The target was histidine-containing phosphotransfer protein 4-like, from Alnus glutinosa.

Target sequence: MASKSLEQQIATIRQSLFTEELILDEQFAKLEELEGEDDPNFAENFANIYLSESTKYIDTIEQTFEAIALDVAKLDECLDSFQRDSACLGANKVIIEITKMLHCCRRGDMEG

Starting nanobody, numbered sequentially along its chain: EVQLVESGGGLVQAGGSLRLSCVASGITSYDHILAWYRQPPGNERDWVATIMSSLSLAADSVKGRFTVSRDNAKNTLYLQMNSLEPEDTATYYCWDRDEHIWGQGTLVTVSS

All structures and effects on binding described here were computed predictions, not measurements.

## Variant 1

The first variant carried Y30M, I33L, S53M and W95G. The binder's Ser53, in CDR2, had hydrogen-bonded to the target's Asp85. In CDR1, Tyr30 had grazed the target's Arg84, while Ile33, like Trp95 in CDR3, had no steady partner.

The set was a predicted loss for binding, and the variant could not be placed confidently on the target. Methionine may have crowded Asp85, though the other edits could equally have been responsible.

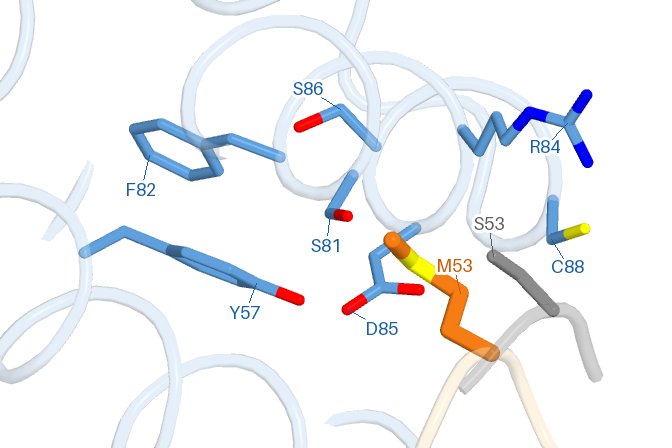
S53M overlaid on the parent's pose near the target's Asp85, with the old side chain gray, the new one orange and target residues blue. Dashes in these pictures mark polar contacts in a single prediction; some don't hold up in repeat predictions, and the text doesn't count them.

## Variant 2

Y30R and T50V replaced the binder's Tyr30, at the edge of the target's Arg84, and Thr50, a CDR2 residue resting on the target's Phe46.

With these edits, the binder was expected to bind about equally well, and the parent sequence stayed. Arg30 lay against the target's Arg84, where added contact may have offset repulsion between like charges. Val50, close to threonine in shape, met the target's Phe42 instead of Phe46.

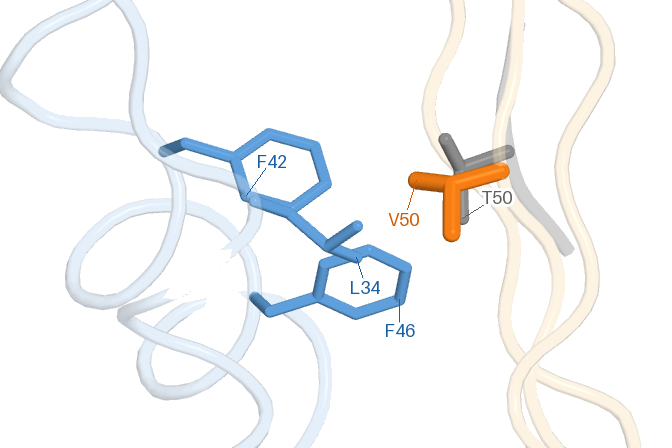
T50V beside the target's Leu34, Phe42 and Phe46.

## Variant 3

D31S, I33T, T50V and L55S came together. The binder's Asp31 had brushed the target's Cys88, Ile33 had no regular contact, and Thr50 had touched Phe46. Leu55, in CDR2, had nestled among the target's Phe46, Tyr50, Glu53 and Asp85.

The predicted call was worse, with no reliable pose. T50V had been tolerated before, so suspicion fell more on the other edits, especially L55S: a small polar serine could hardly cover two aromatic rings as leucine had.

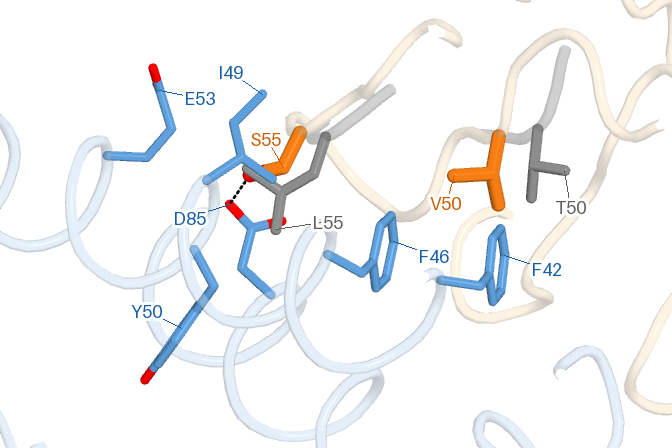
L55S and T50V near the target's Phe42, Phe46 and Tyr50.

## Variant 4

L55V shortened the binder's leucine beside the target's Phe46 and Tyr50. S56D put a charge next door, where serine had only skimmed the target's Phe46 and Ile49.

The pair was a loss for predicted binding and left the pose uncertain. Valine may have lacked the reach, or aspartate may have been unwelcome beside nonpolar side chains.

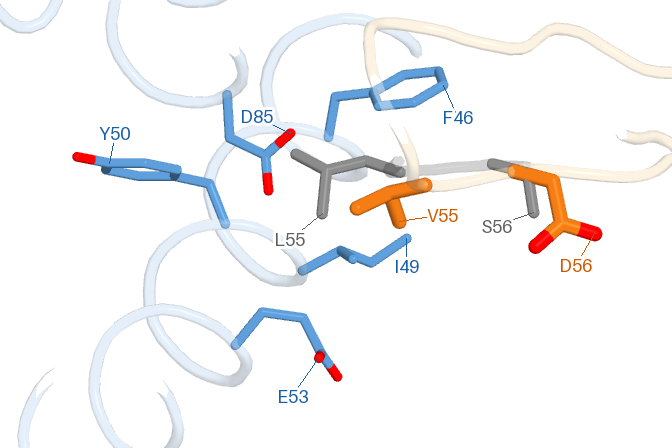
L55V and S56D overlaid on the parent's pose near the target's Phe46, Ile49 and Tyr50.

## Variant 5

This variant combined S53T, S54T, L55I and R97S. Both binder serines had hydrogen-bonded to the target's Asp85, and Ser54 also to Tyr57. Leu55 had sat against the target's Phe46 and Tyr50, and Arg97, in CDR3, against Leu34.

Once these edits were made, the binder was predicted to bind worse, and no dependable pose emerged. The CDR2 edits looked conservative, but each added a branch next to the backbone, which might have strained the loop. Shortening Arg97 could also have mattered.

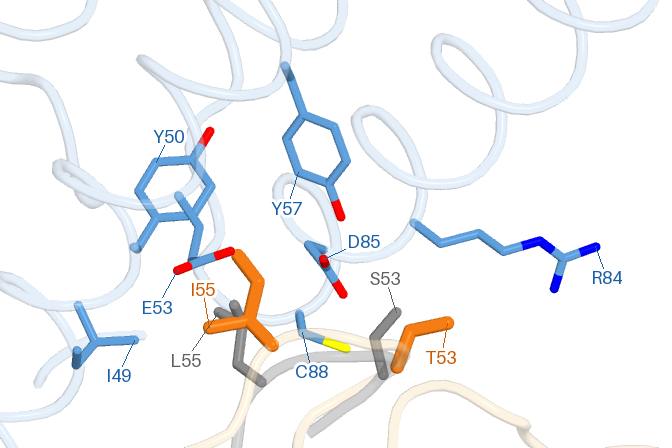
L55I and S53T near the target's Tyr50, Glu53 and Asp85.

## Variant 6

Y30N, D31F, S54R and S56G changed the binder's Ser54, hydrogen-bonded to the target's Tyr57 and Asp85, and three peripheral residues. Tyr30 had lightly touched the target's Arg84, Asp31 its Cys88, and Ser56 its Phe46 and Ile49.

The computed call was worse. With no trustworthy placement, there were no new contacts to explain why.

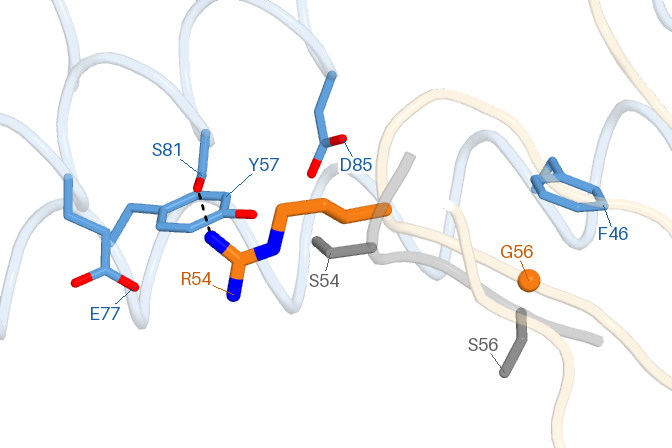
S54R and S56G near the target's Phe46, Tyr57 and Asp85.

## Variant 7

Y30I, S53T and S56D were joined by L57I. The binder's Leu57, in CDR2, had lain across the target's Phe42, Asn45, Phe46 and Ile49. Tyr30, Ser53 and Ser56 had been next to the target's Arg84, Asp85 and Phe46, respectively.

This combination was a predicted loss, without a settled pose. Isoleucine may have fitted the nonpolar patch less well than leucine, but S53T and S56D had each appeared in an earlier losing variant.

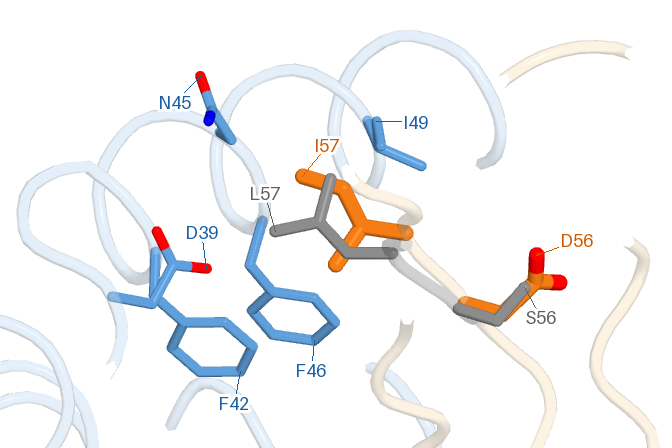
L57I and S56D near the target's Phe42, Asn45, Phe46 and Ile49.

## Variant 8

T50N and L55Y altered two binder residues that had shared the target's Phe46, with Leu55 also reaching Tyr50, Glu53 and Asp85.

With both in place, the binder was expected to bind worse, and its position was unresolved. Asparagine was perhaps too polar for a site that had accepted valine, or tyrosine too bulky for leucine's space.

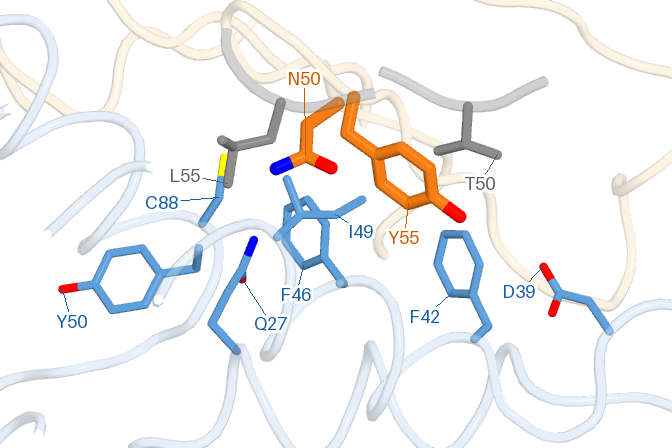
L55Y and T50N near the target's Phe42, Phe46 and Tyr50.

## Variant 9

S54V removed the binder hydroxyl that had bonded to the target's Tyr57 and Asp85. R97L removed the charge from a residue leaning on the target's Leu34.

The predicted call was worse, with no convincing pose. Leucine against leucine might have seemed a natural match, but arginine's length or charge may have been useful. Alternatively, valine's branching may not have suited CDR2.

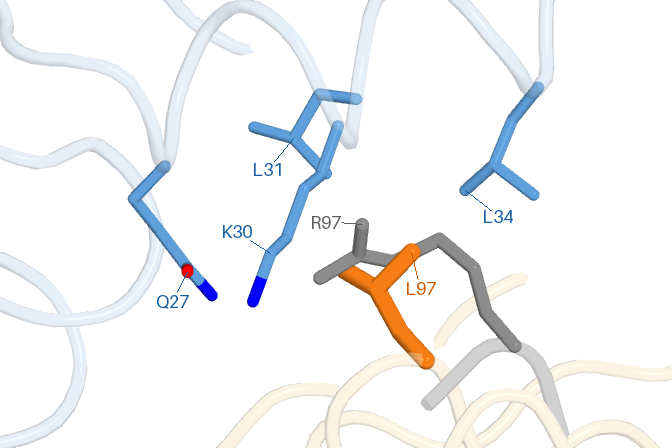
R97L near the target's Lys30, Leu31 and Leu34.

## Variant 10

The edits were Y30H, D31T, S53G and D98E. The binder's Tyr30 and Asp31 had made glancing contact with the target's Arg84 and Cys88, and Ser53 had hydrogen-bonded to Asp85. Asp98, in CDR3, had no steady partner.

The set was a predicted gain for binding and became the parent sequence. His30 now rested on the target's Arg84 and Thr31 on Cys88, while Arg97 picked up the target's Phe42. Gly53 only grazed the target's Asp85 and Cys88, and Glu98 had no lasting contact. Closer CDR1 packing, perhaps helped by glycine's flexibility, may have outweighed the lost hydrogen bond, though no edit was tested alone.

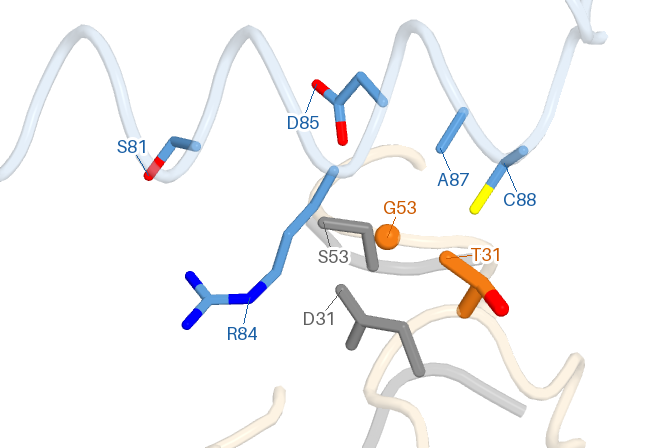
S53G and D31T near the target's Arg84, Asp85 and Cys88.

## Variant 11

T31I, T50N, S54V and L55P were made in the new parent sequence. The binder's Thr31 had touched the target's Cys88, Thr50 its Phe46, and Ser54 its Tyr57 and Asp85. Leu55's contacts around the target's Phe46 and Tyr50 now included Ile49.

With these edits, the binder was predicted to bind far worse and had no credible pose. Proline restricts the backbone and lacks an amide hydrogen, so it could have distorted CDR2 where the loop met Asp85.

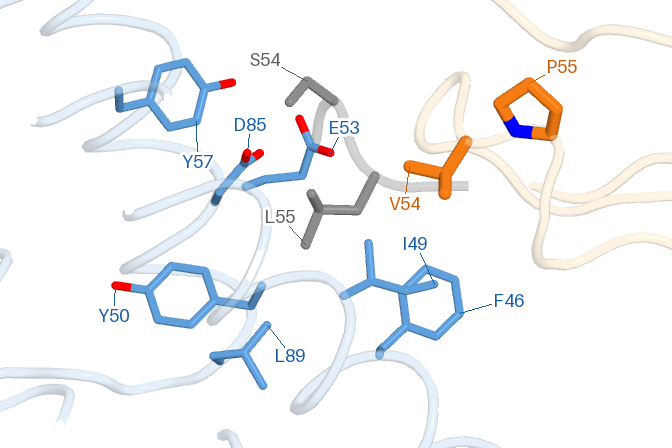
L55P and S54V overlaid on the parent's pose near the target's Phe46, Tyr50 and Asp85.

## Variant 12

M52E and L55M changed two CDR2 residues. The binder's Met52 had contacted the target's Phe46, Cys88 and Leu89, and Leu55 its Phe46, Ile49, Tyr50, Glu53 and Asp85.

The computed call was far worse, and the placement was unreliable. Burying glutamate among nonpolar residues was a plausible cause, although methionine may also have filled leucine's space poorly.

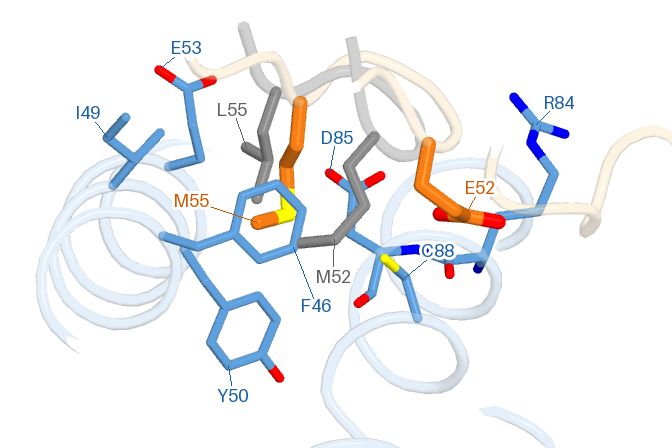
L55M and M52E near the target's Phe46, Tyr50 and Cys88.

## Variant 13

T31V, L55P, S56T and L57M came next. The binder's Thr31 had rested on the target's Cys88. Leu55 and Leu57 had both covered the target's Phe46 and Ile49, which Ser56 only brushed.

The set was a large predicted loss, with no secure pose. Proline was again a suspect, as was replacing both leucines at once.

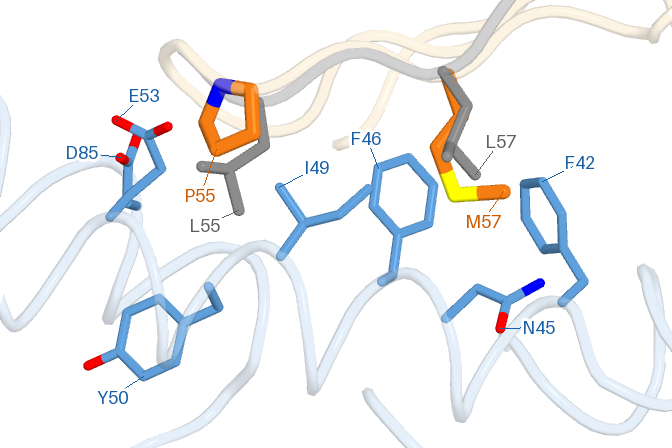
L55P and L57M near the target's Phe42, Phe46, Ile49 and Tyr50.

## Variant 14

M52A trimmed the binder side chain that had touched the target's Phe46, Cys88 and Leu89. S54Y enlarged the one that had hydrogen-bonded to the target's Tyr57 and Asp85.

With this pair, the binder was expected to bind far better, and the variant became the parent sequence. Ala52 touched only the target's Cys88. Tyr54 gave up serine's side-chain hydrogen bonds but kept the backbone bond to Asp85 and lay against the target's Ser81 and Arg84.

Elsewhere, the binder's Thr31 left Cys88 and formed a backbone hydrogen bond with the target's Gln27. Ile33 traded the target's Phe42 for Lys30 and Leu31, and Leu57 lost the target's Ile49. The smaller alanine may have let the binder reseat while tyrosine supplied a broad contact surface, but their contributions could not be separated.

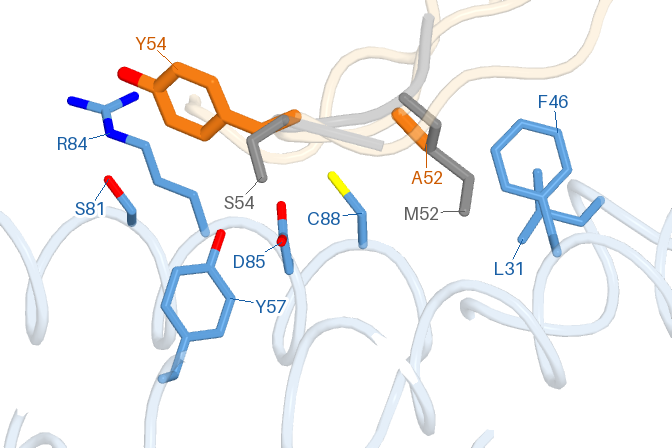
M52A and S54Y near the target's Ser81, Arg84, Asp85 and Cys88.

## Variant 15

I33M and L57A replaced the binder's Ile33, which had lain on the target's Lys30 and Leu31, and Leu57, which had covered Phe42, Asn45 and Phe46.

The predicted call was far worse, with no well-defined pose. Alanine was probably too short to cover the aromatic patch, though I33M could have contributed.

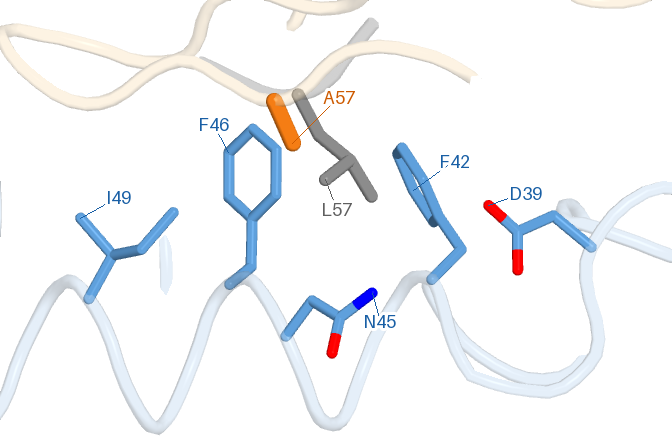
L57A near the target's Phe42, Asn45 and Phe46.

## Variant 16

I33M was paired with R97F. The binder's Ile33 had touched the target's Lys30 and Leu31. Arg97 had lain along the target's Leu34 and like-charged Lys30, forming a salt bridge with Glu33.

The pair was a large loss for predicted binding. Met33 kept only the target's Leu31, while Phe97 retained Lys30 and Leu34 but could not form the salt bridge. The binder's Glu98 gained a hydrogen bond to the target's Gln27 as Thr31 lost its own, and Leu55 lost the target's Ile49 and Leu89. Relieving the charge repulsion apparently did not repay these losses.

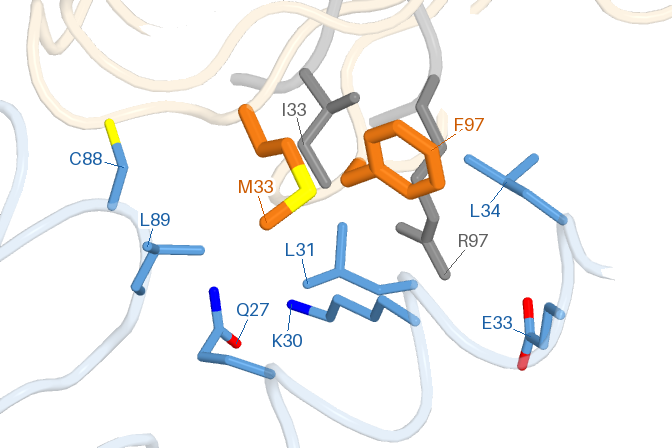
I33M and R97F near the target's Lys30, Leu31, Glu33 and Leu34.

## What the predictions favored

Variant 14 was the best design overall, carrying Y30H, D31T, M52A, S53G, S54Y and D98E. It was predicted to bind far better than the start, with moderate confidence in its interface.

Final sequence: EVQLVESGGGLVQAGGSLRLSCVASGITSHTHILAWYRQPPGNERDWVATIAGYLSLAADSVKGRFTVSRDNAKNTLYLQMNSLEPEDTATYYCWDREEHIWGQGTLVTVSS

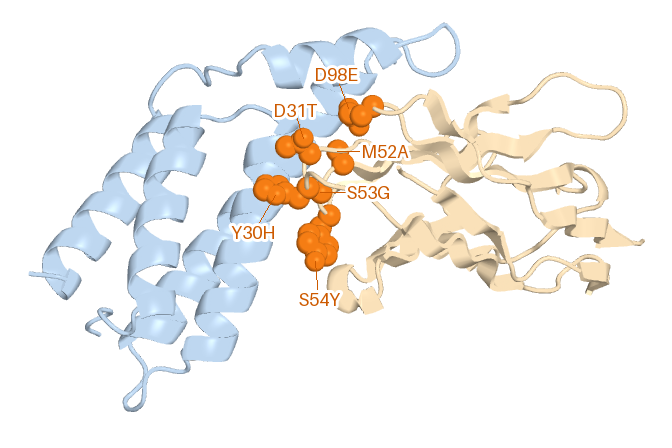
The final complex, with the target pale blue, the binder pale orange and side chains that differ from the start as orange spheres.

The predictions favored nonpolar cover for the target's helical patch around Phe42, Phe46, Ile49 and Tyr50. The binder's Leu55 and Leu57 provided it, helped by Thr50 (where valine was tolerated) and framework Trp47. Every variant replacing either leucine fared worse, though always alongside other edits.

Near the target's Arg84, Asp85 and Cys88, the favored arrangement was small residues at binder positions 52 and 53, tyrosine at 54 with its backbone bonded to Asp85, and His30 against Arg84. Along the target's helix from Gln27 to Leu34, it was Thr31's backbone hydrogen bond, Ile33's nonpolar contact and a long, positive Arg97 reaching Glu33.

With the caution that edits always came in groups, the predictions argued against an acidic residue at binder position 52 or 56, asparagine at 50, branching next to the backbone at 53 to 55, proline at 55, and replacing Ile33 or Arg97.